# Side-chain swaps in a nanobody against a flavodoxin-like domain-containing protein

Target, a flavodoxin-like domain-containing protein from Pseudomonadota: MKLAILVGTMTGTAQLCAQEIELALDGDGVQVETLMMDKLHPSVFARRERVYLICTSTYGQGDVPDNAKAFYQALCSERPGLGGVRYGVFGLGDRTYVETFNFGGKRFDDILSELGAERIGERYTHDASSGTLPEELAVEWARKWLEKVRERLSQPA

Starting nanobody, numbered sequentially along its chain: QVQLVETGGGLVQAGGSLRLSCAASGNTDDIYSSGWFRQAPGKQRELVAAIYGSDFIRYADSVKGRFTISRDNTKGSVYLQMNSLKPEDTAVYYCAAYVLDPDGRLVRYWGRGTQVTVSS

Predicted complex (target, then binder):
Amino acid sequence: MKLAILVGTMTGTAQLCAQEIELALDGDGVQVETLMMDKLHPSVFARRERVYLICTSTYGQGDVPDNAKAFYQALCSERPGLGGVRYGVFGLGDRTYVETFNFGGKRFDDILSELGAERIGERYTHDASSGTLPEELAVEWARKWLEKVRERLSQPA
Amino acid sequence: QVQLVETGGGLVQAGGSLRLSCAASGNTDDIYSSGWFRQAPGKQRELVAAIYGSDFIRYADSVKGRFTISRDNTKGSVYLQMNSLKPEDTAVYYCAAYVLDPDGRLVRYWGRGTQVTVSS
Repeated sequence: MKLAILVGTMTGTAQLCAQEIELALDGDGVQVETLMMDKLHPSVFARRERVYLICTSTYGQGDVPDNAKAFYQALCSERPGLGGVRYGVFGLGDRTYVETFNFGGKRFDDILSELGAERIGERYTHDASSGTLPEELAVEWARKWLEKVRERLSQPA
Repeated sequence: QVQLVETGGGLVQAGGSLRLSCAASGNTDDIYSSGWFRQAPGKQRELVAAIYGSDFIRYADSVKGRFTISRDNTKGSVYLQMNSLKPEDTAVYYCAAYVLDPDGRLVRYWGRGTQVTVSS
């Protein structure tokens, strides 16, 4: 199984989470790679043999991070068909932004599903105001999410 | 493409200090972020501290206030100042460098590690 973690980050927190997930999941028939959204175009999803994990923070009052803006805008404007793409979302946010909590992850979830991609499992929403370090929780969540991915991939298309 | 060499490990009494250094060689201009990890016997390797992007720094909770990560951009070196050391800090410490390739892939390189032993 191939997993690509796509990272949107302002300050490195989402990168840290992605790298902890990669360290924990890579091996035992799983090939994990981490891609920073800085250099991505929607054509990254052309490899249908991969499962994708969107690992992203939220900037300001609900925007995607700066390194993710071009990638997100290209998804919205070019609107490629993403039928057969499977993904999960690990989102970071802060509940002090009540109306826009975790909107970075939400924006990717919304556009990917609108374009025909299938989300596996629930979108994860981390709350920075909770005082819990997201990298500590990321691995536990990702292991459970990977079980759902394996279950889904064992089913007919 | 990138080789990392850690120095500065050793034996120290509890409450003491050590400074670890990580020298990078090879295609060091492509380094996107750097960090320190540690592995105690029988445990998984864990993050200690990292520098992401230009200035973002992360610490594990267990080391906050005691450890300081820094970078010399002129030399491409990364340092870990470890103060108020505890026996629980005993581990092999690994430097990590993350290189961003033209396709956006983030590739991690490990140093060989340096032993830190804190005696009570």

All structures and outcomes here are computed predictions, untested by experiment.

## Y32F/G104D

Could Y32F/G104D give the binder a tighter hold on the target? No, the predicted hold is far looser than that of the starting design, which remains the reference, meaning the best design so far.

In the reference, binder Y32 in CDR1 rests against target Q15 and M36 and hydrogen-bonds to target D38. Binder G104 in CDR3 forms a backbone hydrogen bond with target M36. Phenylalanine removes a bonding hydroxyl, and aspartate adds bulk and charge where the backbones meet. Either could hurt, but the variant has no reliable modelled placement to inspect.

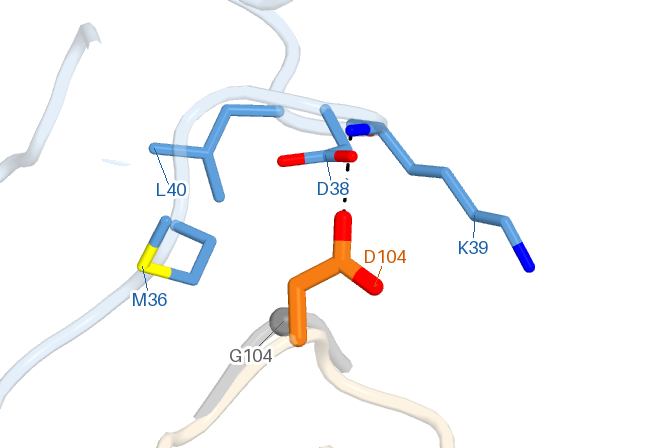
G104D near target M36, D38, K39 and L40, with the old side chain in gray, the new one in orange and target residues in blue. These views use one predicted model apiece and draw its polar contacts as dashes; the discussion ignores those that don't recur across predictions.

## Y32D/Y52F

What happens to binding in the Y32D/Y52F variant? It likely goes up sharply, and this design becomes the reference.

Binder D32 trades the tyrosine's contacts for a hydrogen bond to target Q15. In CDR2, F52 still lies against target G12, Q15 and L16, so that packing appears to need no hydroxyl. Elsewhere, binder R108 gains a salt bridge to target E22, while binder L100 loses touch with target K39. Because the swaps come together, neither can be credited alone.

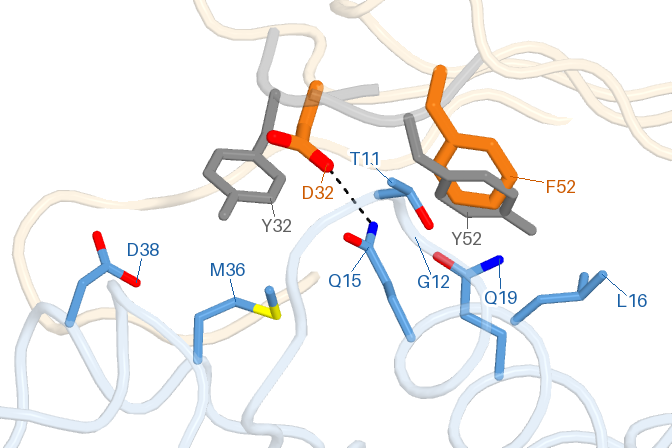
Y32D/Y52F with target residues including G12, Q15, L16, M36 and D38.

## S54D/L100I

Quick sanity check on S54D/L100I: gain, loss, or wash? A predicted wash, so neither swap is kept.

Binder position 54 makes no lasting contact with the target as serine or aspartate. In CDR3, I100 meets target M36 just as leucine does, plausibly because both are branched, hydrophobic and of the same size.

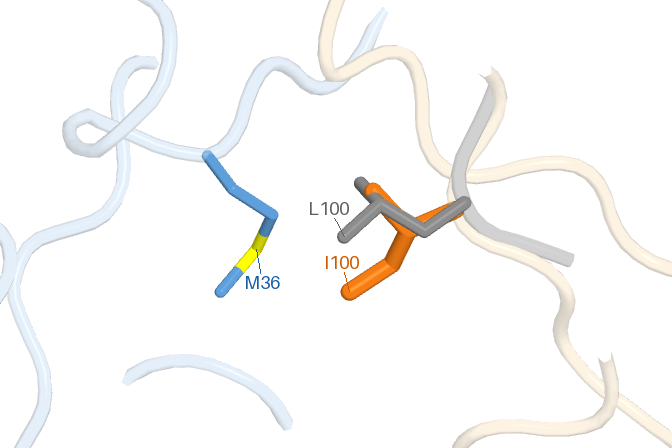
L100I beside target M36.

## F56Y

How would F56Y change the binder's engagement with the target? It is predicted to weaken engagement greatly, so F56 stays.

Binder F56 in CDR2 covers target T11, G12 and T13, whereas tyrosine keeps only T11. The sole chemical difference is a hydroxyl, which may be hard to fit or to shield from water where the ring lies against this stretch of the target.

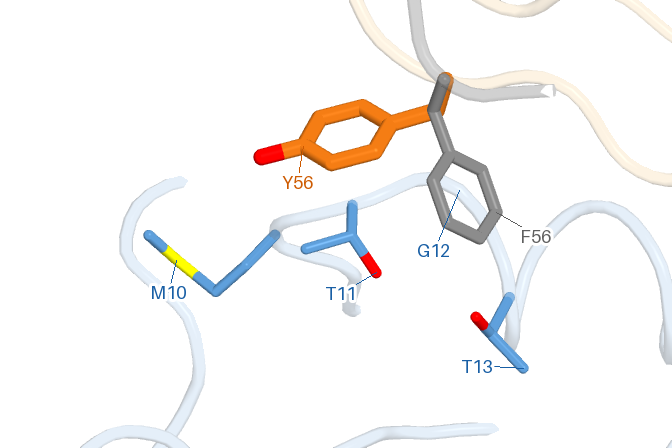
F56Y beside target M10, T11, G12 and T13.

## D30N

Does D30N gain or lose affinity compared with the reference? Neither; predicted affinity is about the same, and the reference stands.

Binder position 30 in CDR1 has no persistent target contact before or after the swap, which probably explains why removing its charge matters little.

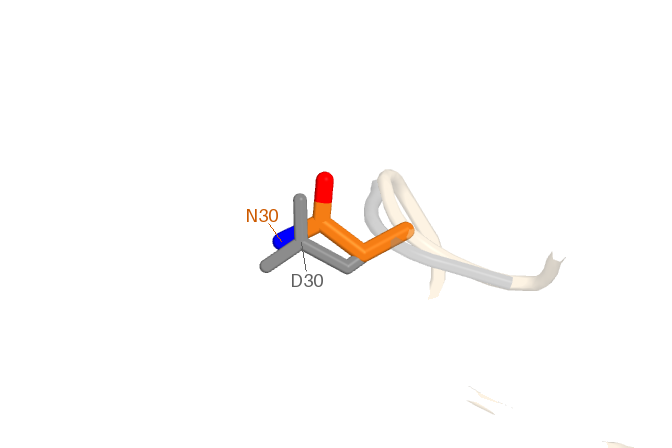
D30N, with no target residue near enough to be drawn.

## Y98W/L100M

Could Y98W/L100M tighten the binder's hold? No, the modelled hold is looser, and both swaps are dropped.

Binder W98 still leans on target Q19, and binder M100 on target M36, but binder R105 loses its packing against target L35. A larger ring or a longer, more flexible chain may nudge CDR3 out of place, though the two effects cannot be separated.

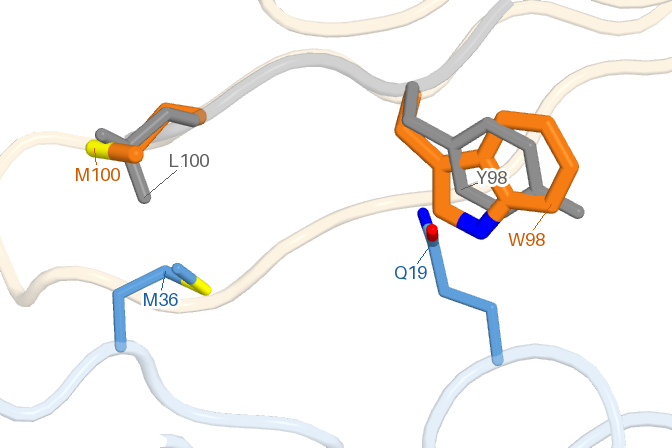
Y98W/L100M beside target Q19 and M36.

## S54L/R105T

What happens to binding with S54L/R105T? It likely falls steeply, leaving the reference unchanged.

Binder position 54 again makes no lasting contact. Binder R105 lies along target E33 and L35, while the shorter threonine touches and hydrogen-bonds to E33 but misses L35. Binder R58 also loses its salt bridge to target E135. Losing arginine's reach and positive charge beside a glutamate is a plausible cause, although S54L may contribute.

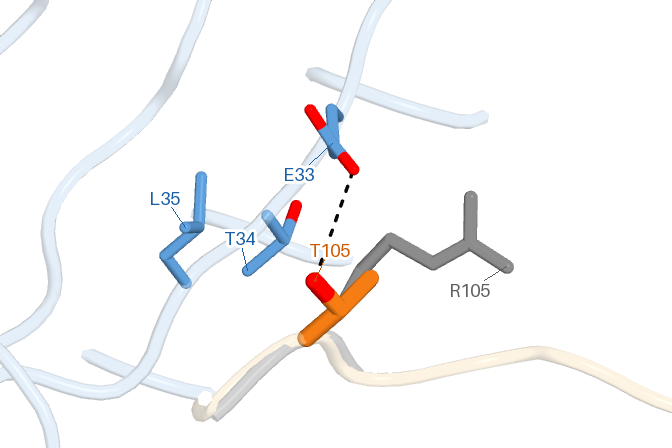
R105T beside target E33, T34 and L35.

## L100F

Is L100F a gain, a loss, or a wash? A large predicted loss, so L100 stays.

Binder L100 nestles against target M36, and with phenylalanine there the binder cannot be placed with confidence. Since isoleucine is tolerated, shape seems to matter as well as hydrophobicity: a broad, rigid ring may not fit.

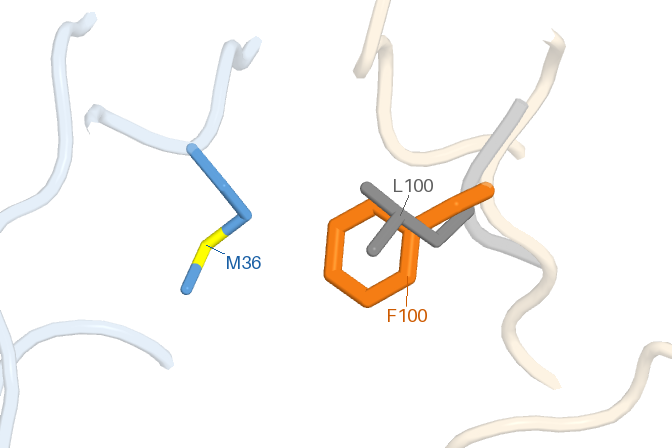
L100F beside target M36.

## D32N

How would D32N change engagement with the target? It strengthens predicted engagement, and the new reference carries N32 alongside F52.

Both aspartate and asparagine at binder position 32 hydrogen-bond to target Q15, so the contacts alone do not explain the gain. A neutral amide may cost less to withdraw from water, or sit more comfortably against an acidic target.

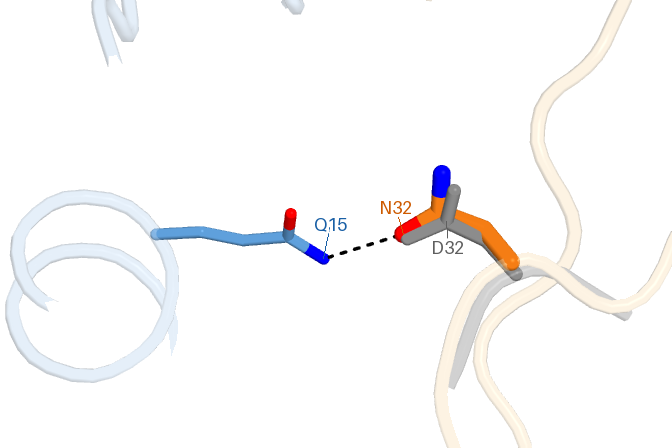
D32N beside target Q15.

## F52E/L100K

Does F52E/L100K gain or lose affinity relative to the reference? It loses a great deal of predicted affinity and is set aside.

In the reference, binder F52 lies against target G12, Q15 and L16, and binder L100 against target M36. The variant has no dependable modelled arrangement. Both swaps put charge where a nonpolar side chain was packed, which probably carries a penalty, but their shares are unknown.

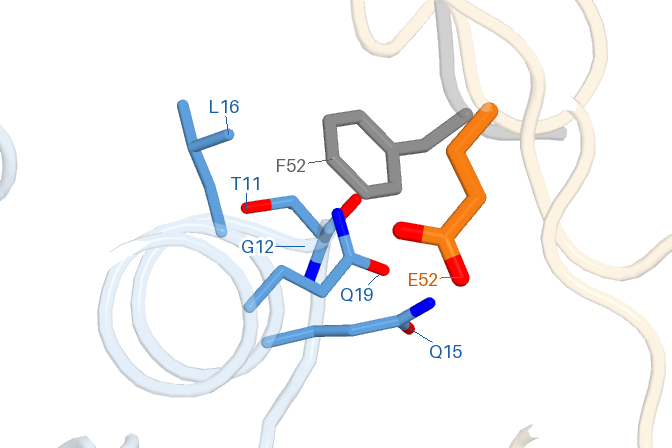
F52E overlaid on the earlier design's pose, near target T11, G12, Q15, L16 and Q19.

## Y98E/G104D

Could Y98E/G104D give the binder a firmer hold? No, the expected hold is much looser, and the reference stays.

Binder Y98 normally rests on target Q19, and binder G104 bonds to the backbone of target M36. With both made acidic, no trustworthy placement emerges. The acidic target may repel the added charges, or the backbone pairing may need glycine. Both designs containing G104D fare poorly, but neither isolates it.

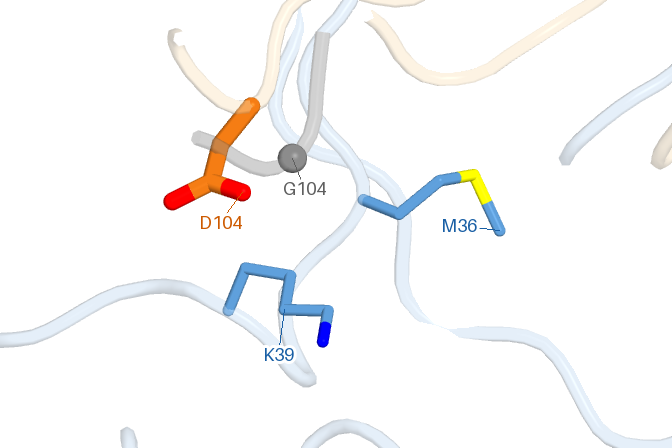
G104D overlaid on the earlier design's pose, near target M36 and K39.

## N32H

What happens to binding in the N32H variant? It likely goes down, so N32 is retained.

Binder H32 keeps the hydrogen bond to target Q15, so no lost contact accounts for the drop. The bulkier ring may make that bond with less favorable geometry than a compact amide does.

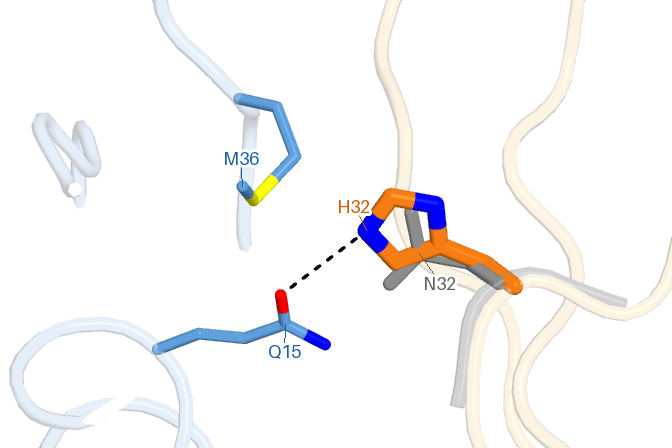
N32H beside target Q15 and M36.

## F56Y/R58H

Quick check on F56Y/R58H: gain, loss, or wash? A predicted loss, and neither swap is carried forward.

Binder Y56 again keeps target T11 but loses G12 and T13. Binder R58 hydrogen-bonds to target T13, touches L16, L133 and E135, and forms a salt bridge with E135. Histidine retains the packing on L16 and E135 and hydrogen-bonds to the latter. Binder D61 now touches target L133 and escapes the like charge of target E136. The earlier result makes F56Y the likely liability, while the effect of R58H alone is unknown.

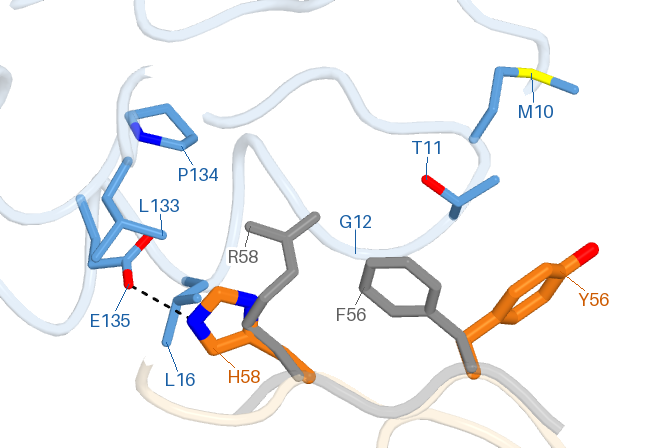
F56Y/R58H with target residues including T11, G12, L16, L133 and E135.

## L106D

How would L106D alter the binder's engagement? It weakens computed engagement severely, so L106 stays.

Binder L106 in CDR3 tucks against target Q15, T34 and M36, and its backbone hydrogen-bonds to that of T34. The aspartate variant has no convincing modelled position on the target. Leucine appears to fill a space between a target helix and strand, a job poorly suited to a short, charged side chain.

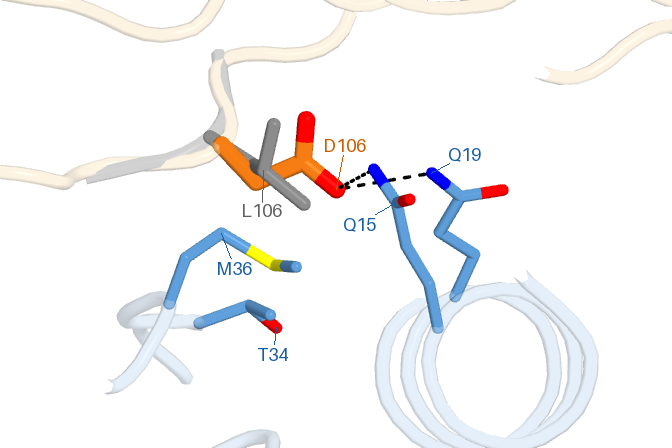
L106D among target Q15, Q19, T34 and M36.

## R58Y/Y98Q

Does R58Y/Y98Q gain or lose affinity compared with the reference? It gains predicted affinity and becomes the reference.

Binder Y58 lies against target L16 and E135, giving up arginine's salt bridge, its hydrogen bond to target T13 and its contact with L133. Binder Q98 only grazes target Q15 and Q19, where tyrosine rested on Q19.

The surroundings shift too. Binder F52 gains packing on target Q19, binder F56 reaches target L16, and binder R108 hydrogen-bonds to target Q19. Meanwhile, binder S33 loses its hydrogen bond to target Q19, and binder L47 and L106 lose packing on target L16 and T34, respectively. The gain may reflect a better overall seating on the target helix, and it cannot be assigned to either swap.

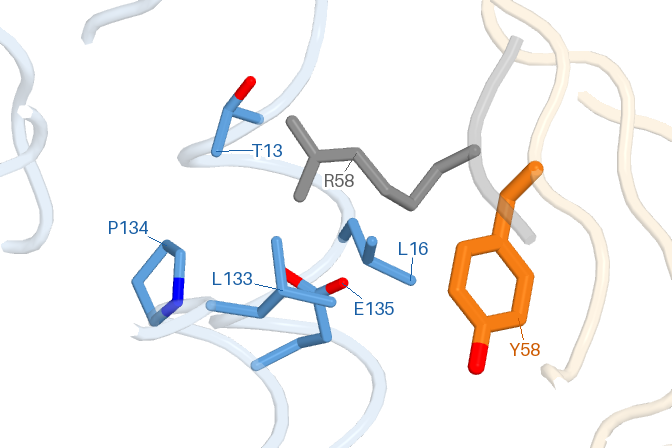
R58Y beside target T13, L16, L133, P134 and E135.

## Y32N/Y52F/R58Y/Y98Q

The best design overall carries these four swaps and is predicted to bind far better than the starting nanobody.

Its sequence is: QVQLVETGGGLVQAGGSLRLSCAASGNTDDINSSGWFRQAPGKQRELVAAIFGSDFIYYADSVKGRFTISRDNTKGSVYLQMNSLKPEDTAVYYCAAQVLDPDGRLVRYWGRGTQVTVSS

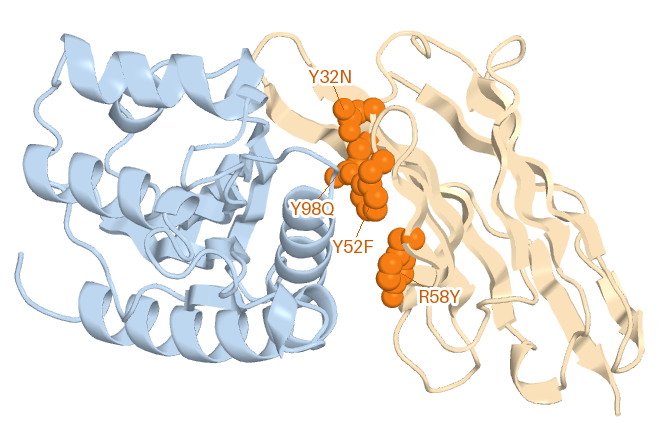
The whole final complex, with the target in pale blue, the binder in pale orange and the Y32N/Y52F/R58Y/Y98Q side chains as orange spheres.

## What this target wants from a binder

In the binder's CDR2, the predictions favor aromatic packing: F52 on target Q15, L16 and Q19, F56 on target T11 through T13 and L16, and Y58 on target L16 and E135. The case for F56 rests on a single swap, whereas F52 and Y58 each arrive with a partner, as does the lightly engaged Q98 in CDR3. In CDR1, a compact, neutral hydrogen-bonding side chain at position 32 suits target Q15, with asparagine ahead of aspartate and histidine.

In CDR3, they favor branched aliphatic side chains at binder positions 100 and 106 around target M36, with backbone hydrogen bonds from binder G104 and L106 to target M36 and T34. Long, positive side chains complement the target's glutamates, binder R105 pairing with target E33 and binder R108 with target E22, although R108 is never varied.

The predictions argue against tyrosine at binder position 56, phenylalanine at 100 and aspartate at 106. Paired swaps also warn, less conclusively, against acidic residues at 52, 98 or 104, lysine at 100 and shortening R105. Binder positions 30 and 54 make no lasting target contact and show no predicted benefit from the swaps tried.